# A nanobody against a Dyadobacter response regulator

A glutamate on the target's C-terminal helix stands out at this site: three side chains from the starting nanobody's CDR1, and another from CDR3, converge on it. The target is a response regulator transcription factor from an unclassified Dyadobacter, possibly just one domain of it.

Target sequence: MLTSRECEIIRLIALGLPTRVIADRMCISIETVKSHRKNIIRKIPDLTDSPKALLEFAIAFEKEREKSL

Starting nanobody: EVQLVESGGGLVEAGGSLRLSCVASGLTFMLYDMAWFRQVPGQEREFVSHIDAFNGRTYYADSVKGRFTISRDNAKNAMYLQMNELKPDDTAVYYCAAAFAGNNSPYEPSDYAFWGQGTQVTVSS

Predicted starting complex, target first:
Amino acid sequence: MLTSRECEIIRLIALGLPTRVIADRMCISIETVKSHRKNIIRKIPDLTDSPKALLEFAIAFEKEREKSL
Amino acid sequence: EVQLVESGGGLVEAGGSLRLSCVASGLTFMLYDMAWFRQVPGQEREFVSHIDAFNGRTYYADSVKGRFTISRDNAKNAMYLQMNELKPDDTAVYYCAAAFAGNNSPYEPSDYAFWGQGTQVTVSS
Repeated sequence: MLTSRECEIIRLIALGLPTRVIADRMCISIETVKSHRKNIIRKIPDLTDSPKALLEFAIAFEKEREKSL
Repeated sequence: EVQLVESGGGLVEAGGSLRLSCVASGLTFMLYDMAWFRQVPGQEREFVSHIDAFNGRTYYADSVKGRFTISRDNAKNAMYLQMNELKPDDTAVYYCAAAFAGNNSPYEPSDYAFWGQGTQVTVSS
């Protein structure tokens, strides 16, 4: 399952923020953000490791989360 | 609009089999935990089975373990329940339910945001 930190990164990716801005916002290192991204990609079936694919996934993820609130 | 539509219910003799289907629309299916619940008139909804969105981990009520199998097909936006060795006690309305993937309890109806209309399963002796 996705952790709370992974979900937070997904929300920030959905805003179009680059890795360094995500790291600043979460007060963690760039390497930690990259590690979280790798774990997200590994957990999601058929998600390719590309910035475009991850952005599209993140936007869809946030849209679906809002439907359930 | 999210819709969950169950099918495959009916009348079957004890020891028989049925396969229930649930087709979802209006949601991104791969992002949802899916479940089957059942209800007998005058009783609360009872957990039957659950399948996780991402890792496909399955959970079953003790009363159905070894007889029922939940599965999903994300390409078809569908979830299934294969019910074997059916007993009269399995008679109920079966409901499809969906929850956005996360820290959901598989057993609690309140964790599921979307529900189907139900399909009747009747097992005769």

The structures and outcomes here are all computed, and none is measured. Numbering runs sequentially along each chain, without an antibody scheme.

That glutamate is Glu64, and it shares its helix with Phe57, Phe61, Arg65, Lys67 and Ser68. Beside them lie the target's N-terminus and a loop carrying Ile44 and Pro45. Each round makes substitutions in the current lead, initially the starting nanobody, and is judged against it.

## The Ile44 loop and the N-terminus

Round 1 changes leucine 27 to tyrosine and phenylalanine 54 to tryptophan. Leu27 grazes the target's Glu64 and Lys67, while Phe54 rests against its Leu2, Ile44 and Pro45. The variant's predicted affinity falls sharply, and no reliable pose emerges. The indole may be too large for that hydrophobic patch, but the tyrosine could equally be responsible.

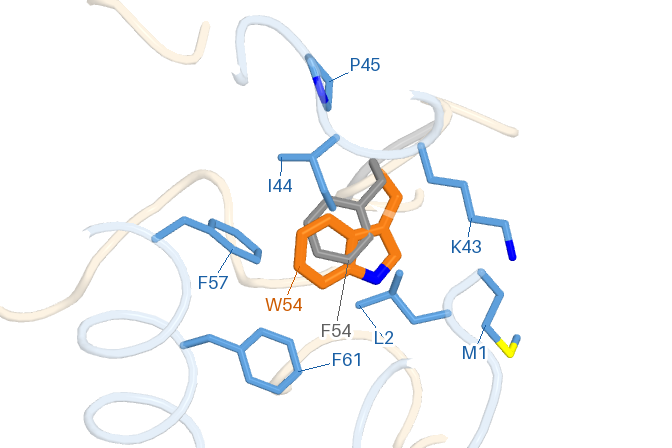
Phenylalanine 54 to tryptophan near target Leu2, Ile44 and Pro45, with the old side chain gray, the new one orange and target residues blue. The close-ups each come from a single predicted structure, whose polar contacts are dashed; only those that persist from model to model count as bonds in the text.

Round 2 changes phenylalanine 100 to isoleucine, asparagine 103 to proline and asparagine 104 to tyrosine. Phe100 lies against the target's Phe61, Glu64 and Arg65; neither asparagine makes a lasting contact. The predicted consequence is much stronger binding, and this becomes the current lead. Ile100 keeps the same partners, Pro103 settles against target Thr3 and Ser4, and Tyr104 brushes Met1. Proline may stiffen CDR3 while adding contact, though the credit belongs to the set.

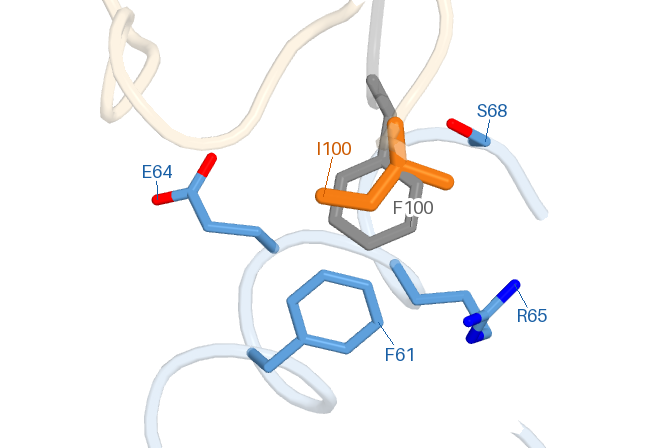
Phenylalanine 100 to isoleucine beside target Phe61, Glu64 and Arg65.

## The Phe57 and Phe61 patch and its neighbours

Round 3 changes leucine 31 to valine and proline 103 to arginine. Leu31 sits against the target's Phe57, Phe61 and Glu64, and Pro103 against Thr3 and Ser4. My guess, from the prediction, is that binding weakens greatly. The model finds no convincing placement. Valine has less reach toward the aromatic rings, and arginine gives up proline's backbone restraint; either might matter.

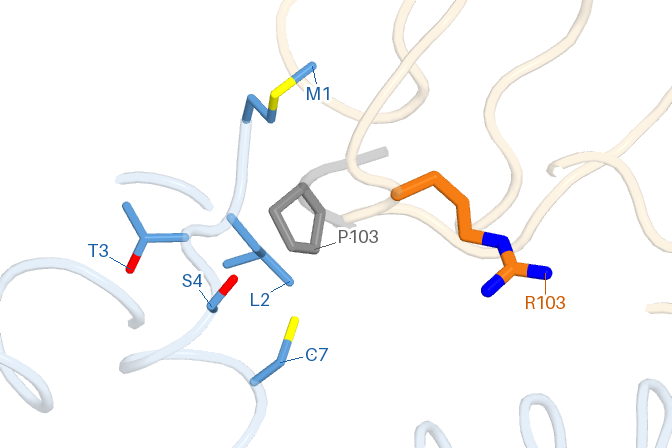
Proline 103 to arginine, overlaid on the earlier pose, near target Thr3 and Ser4.

Round 4 changes leucine 31, on that same patch, to isoleucine, alanine 101 to phenylalanine and glycine 102 to tyrosine. Ala101 skims the target's Leu2, Cys7 and Phe61, and Gly102 its Met1, Leu2 and Cys7. In the model, the binder becomes far less sticky, with no dependable pose. I suspect crowding where two small residues become aromatic, although isoleucine also changes the shape at 31.

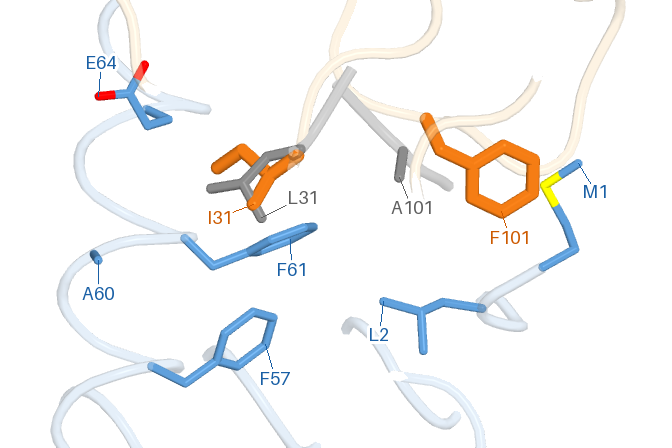
Leucine 31 to isoleucine and alanine 101 to phenylalanine, with target Leu2, Phe57, Phe61 and Glu64.

Round 5 changes leucine 31 to threonine, aspartate 52 to tyrosine and proline 103 to aspartate. Asp52 only grazes target Met1, while Leu31 covers the phenylalanines and Pro103 meets Thr3 and Ser4. Computed affinity drops steeply, and the pose is uncertain. Putting polar groups at two nonpolar contacts is a plausible cause.

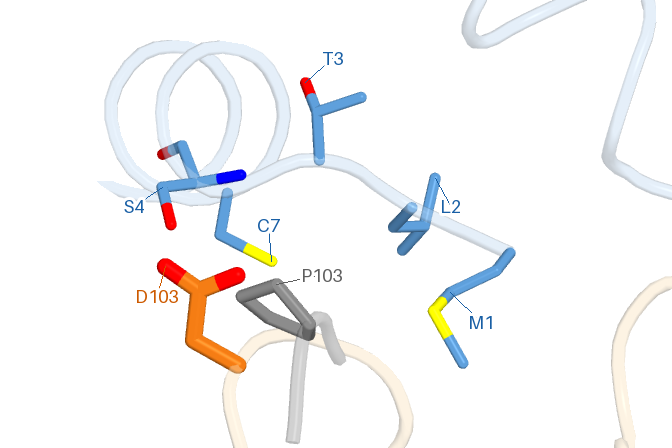
Proline 103 to aspartate, overlaid on the earlier pose, near target Thr3 and Ser4.

## Around Glu64

Round 6 changes threonine 28 to isoleucine and aspartate 52 to arginine. Thr28 lies against target Glu64, hydrogen-bonding through both backbone and side chain; Asp52 is at the edge of Met1. The modelled result is stronger binding, giving a new current lead. Ile28 retains the backbone bond and the packing, so the hydroxyl appears dispensable here. Arg52 now lies properly against Met1, probably thanks to its length. Either substitution could supply the gain.

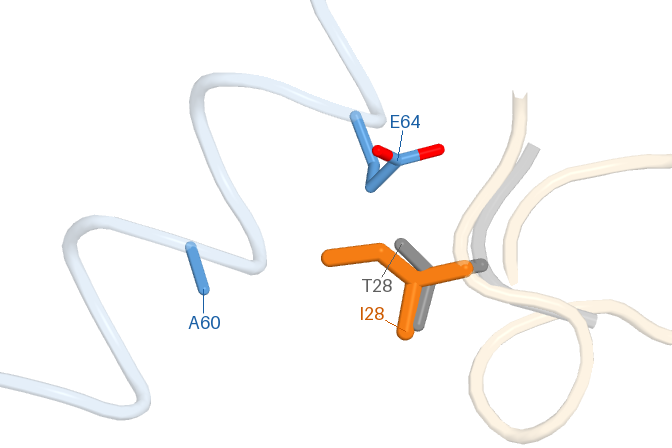
Threonine 28 to isoleucine beside target Ala60 and Glu64.

Round 7 changes leucine 31 to valine and alanine 101 to valine. Leu31 spans the target's Phe57, Phe61 and Glu64, and Ala101 lightly meets Leu2 and Phe61. I expect much weaker binding from this pair. Val31 keeps the rings but loses Glu64, Val101 presses more closely on Leu2 and Phe61, and the binder's Tyr32 loses its bond to the Glu64 backbone. Branched side chains may fit poorly around Phe61, but the contacts alone do not explain so large a fall.

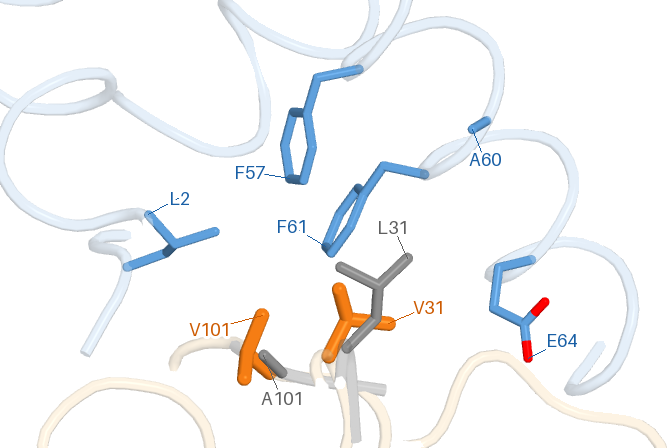
Leucine 31 to valine and alanine 101 to valine, with target Leu2, Phe57, Phe61 and Glu64.

## The flanks, from Pro45 to Ser68

Round 8 changes phenylalanine 54 to isoleucine and isoleucine 100 to leucine. Phe54 covers the target's Leu2, Ile44 and Pro45; Ile100 meets Phe61, Glu64 and Arg65. The binder comes out far less sticky in the prediction. Leu100 keeps those partners, whereas Ile54 trades Pro45 for Lys43. Elsewhere, the binder's Phe114 replaces Ala113 against target Ser68, and Leu31 loses Glu64. Losing a flat ring against Pro45 seems the likelier problem.

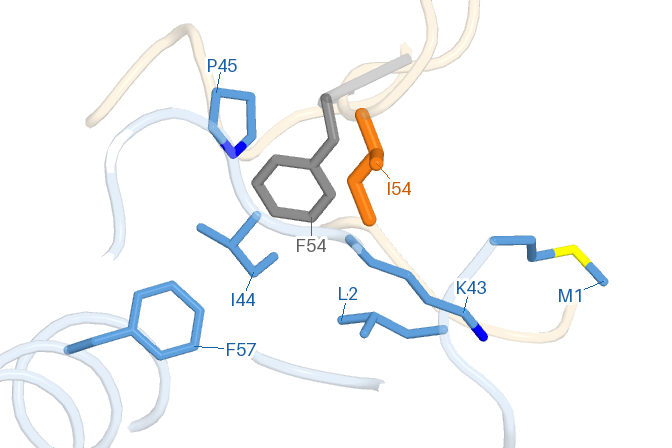
Phenylalanine 54 to isoleucine among target Leu2, Lys43, Ile44 and Pro45.

Round 9 changes alanine 113 to leucine and phenylalanine 114 to leucine. These rest on the target's Ser68 and Lys67, respectively. Predicted affinity decreases sharply. Leu113 still meets Ser68, but Leu114 has no stable contact. An aromatic face suits lysine's long chain and charged tip, and leucine probably cannot replace it.

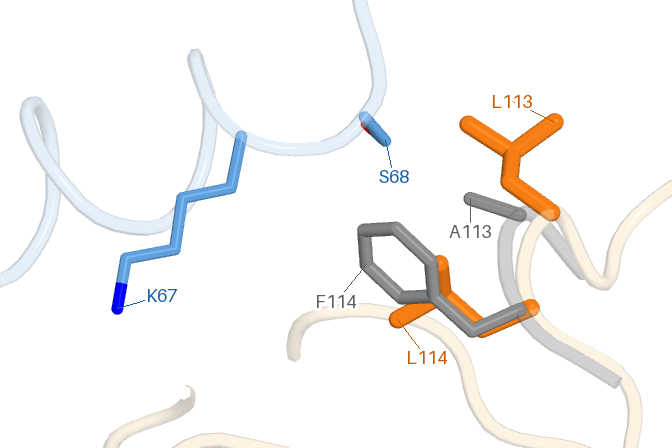
Phenylalanine 114 to leucine and alanine 113 to leucine, beside target Lys67 and Ser68.

## CDR1 along the helix

Round 10 changes leucine 27 to tyrosine, isoleucine 28 to leucine and proline 103 to glutamate. Leu27 brushes the target's Glu64 and Lys67, Ile28 packs and bonds with Glu64, and Pro103 meets Thr3 and Ser4. The computed consequence is greatly weakened binding, without a trustworthy pose. Tyrosine 27 and the loss of proline have each appeared in earlier setbacks, so neither can be singled out.

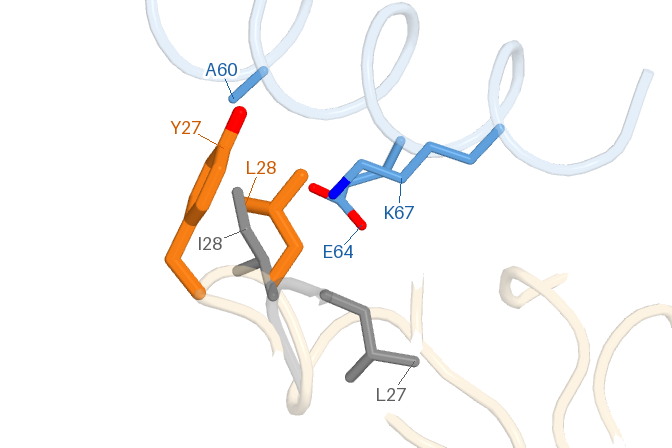
Isoleucine 28 to leucine and leucine 27 to tyrosine, overlaid on the earlier pose, near target Ala60, Glu64 and Lys67.

Round 11 changes glycine 26 to valine, phenylalanine 54 to tyrosine and isoleucine 100 to asparagine. Gly26 hydrogen-bonds through its backbone to target Lys67, Phe54 covers the Ile44 patch, and Ile100 adjoins Phe61. My reading of the prediction is far weaker binding. No pose is well supported. Valine might distort the backbone at 26, and both other substitutions bring polar groups to nonpolar contacts.

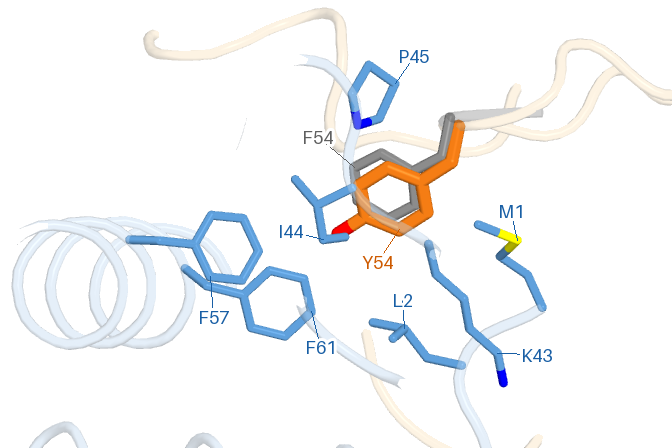
Phenylalanine 54 to tyrosine, overlaid on the earlier pose, near target Leu2, Ile44 and Pro45.

Round 12 changes leucine 31 to proline, tyrosine 32 to tryptophan and glycine 102 to glutamate. Leu31 covers the target's phenylalanines, Tyr32 hydrogen-bonds to the side chain and backbone of Glu64, and Gly102 skims Leu2 and Cys7. These render the modelled binder much less sticky, and its placement is unresolved. Tryptophan lacks the hydroxyl, proline may bend CDR1, and glutamate may find little room.

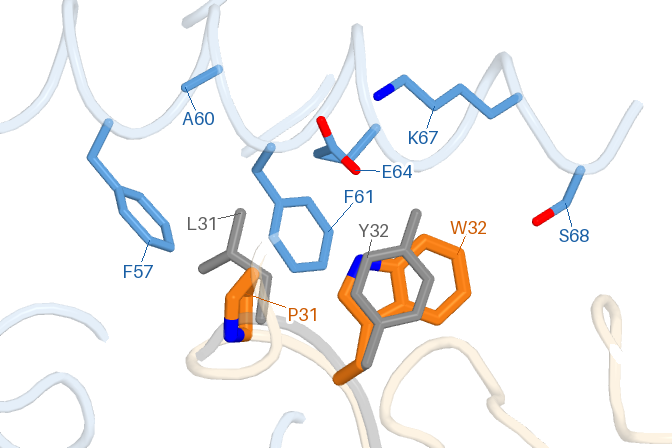
Leucine 31 to proline and tyrosine 32 to tryptophan, overlaid on the earlier pose, near target Phe57, Phe61 and Glu64.

## The Arg65 face and Met1

Round 13 changes methionine 30 to lysine, isoleucine 100 to leucine and glutamate 108 to arginine. Only Ile100 has steady contacts, with the target's Phe61, Glu64 and Arg65. Predicted affinity increases, and this becomes the current lead. Leu100 keeps those partners, while Lys30 and Arg108 make no lasting contact. The shifts at binder Leu31, Ala113 and Phe114 from round 8 recur, and Tyr32 loses its bond to the Glu64 backbone.

The contacts do not account for the gain; added positive charge might complement the target's acidic helix. Leucine 100 is evidently tolerated, which deepens the suspicion of isoleucine 54 in round 8.

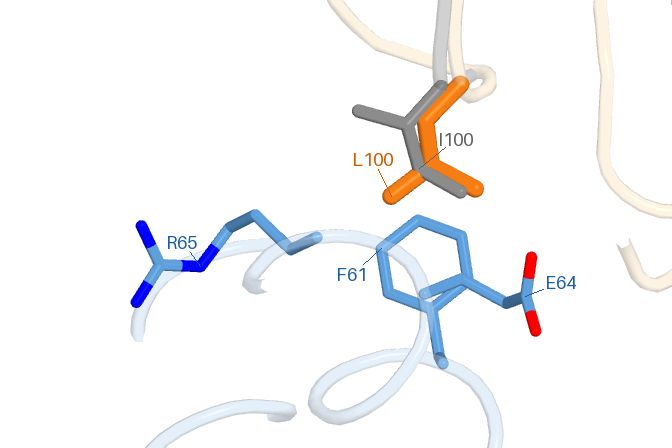
Isoleucine 100 to leucine beside target Phe61, Glu64 and Arg65.

Round 14 changes leucine 27 to phenylalanine, arginine 52 to tryptophan and leucine 100 to glutamate. Leu27 skims the target's Glu64 and Lys67, Arg52 lies on Met1, and Leu100 adjoins Phe61, Glu64 and Arg65. The expected consequence is much weaker binding, with no credible pose. A carboxylate beside Phe61 and Glu64 looks unfavourable despite Arg65, though either new ring could contribute.

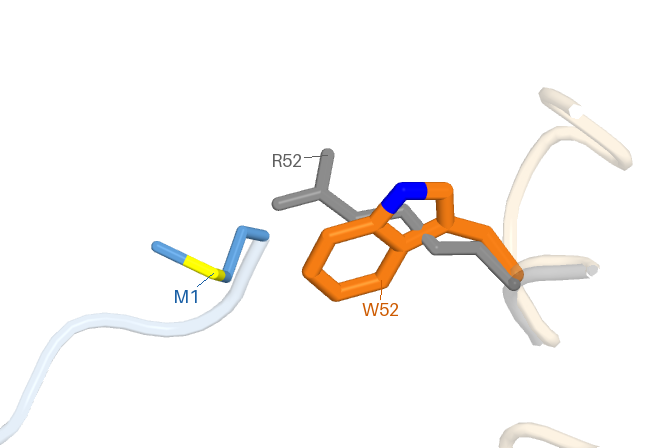
Arginine 52 to tryptophan, overlaid on the earlier pose, beside target Met1.

Round 15 changes leucine 100 to glycine, alanine 113 to valine and phenylalanine 114 to leucine. Leu100 occupies the Arg65 face of the target, Ala113 grazes Ser68, and Phe114 covers Lys67 and Ser68. I expect binding to weaken greatly. The model cannot place the binder reliably, perhaps because CDR3 gives up packing at both ends.

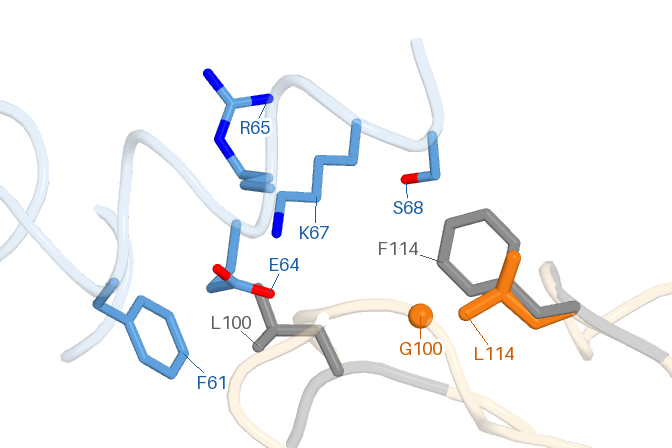
Leucine 100 to glycine and phenylalanine 114 to leucine, overlaid on the earlier pose, near target Phe61, Arg65, Lys67 and Ser68.

Round 16 changes isoleucine 28 to arginine, arginine 52 to histidine and phenylalanine 54 to isoleucine. The old residues contact target Glu64, Met1 and the Ile44 patch, respectively. The binder is predicted to be far less sticky. Arg28 keeps the Glu64 backbone bond and packing and adds Ala60, but His52 scarcely reaches Met1, and Ile54 again exchanges Pro45 for Lys43. The thinner CDR2 contact is my likeliest explanation.

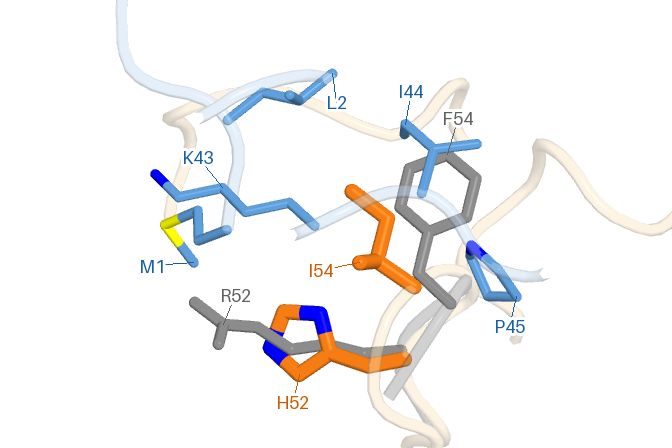
Phenylalanine 54 to isoleucine and arginine 52 to histidine, with target Met1, Leu2, Lys43, Ile44 and Pro45.

## What this surface asks of a binder

The best design is the round 13 lead, which also carries the substitutions of rounds 2 and 6. Its modelled interface is confident, and its predicted binding is far better than the starting nanobody's.

Final sequence: EVQLVESGGGLVEAGGSLRLSCVASGLIFKLYDMAWFRQVPGQEREFVSHIRAFNGRTYYADSVKGRFTISRDNAKNAMYLQMNELKPDDTAVYYCAAALAGPYSPYRPSDYAFWGQGTQVTVSS

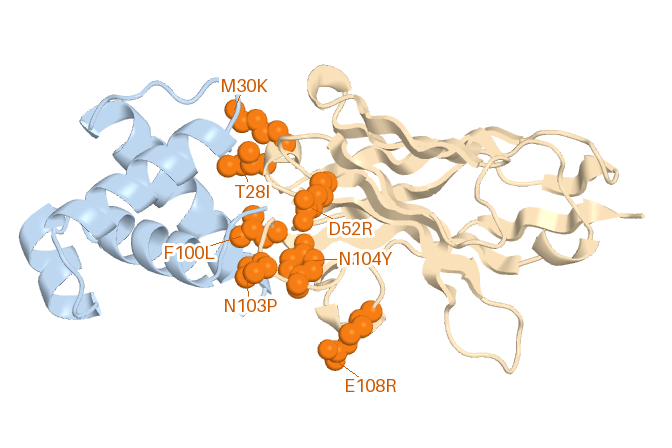
The final complex, target pale blue and binder pale orange, with side chains that differ from the start as orange spheres.

Along the target's helix, the predictions favor Leu31 on Phe57 and Phe61, and leucine or isoleucine at binder position 100 against Phe61, Glu64 and Arg65. Glu64 takes hydrogen bonds from the binder's Tyr32 hydroxyl and Ile28 backbone, while Lys67 meets its Gly26 backbone and Phe114 ring. On the other flank, they favor Phe54 on target Leu2, Ile44 and Pro45, a long Arg52 on Met1, and a compact Pro103 on Thr3 and Ser4.

They disfavor replacing the binder's Leu31, Phe54, Pro103 or Phe114, aromatics at 27, larger residues at 101 and 102, and polar residues or glycine at 100. Since every round combines substitutions, these are patterns across variants, and no single residue's contribution is established.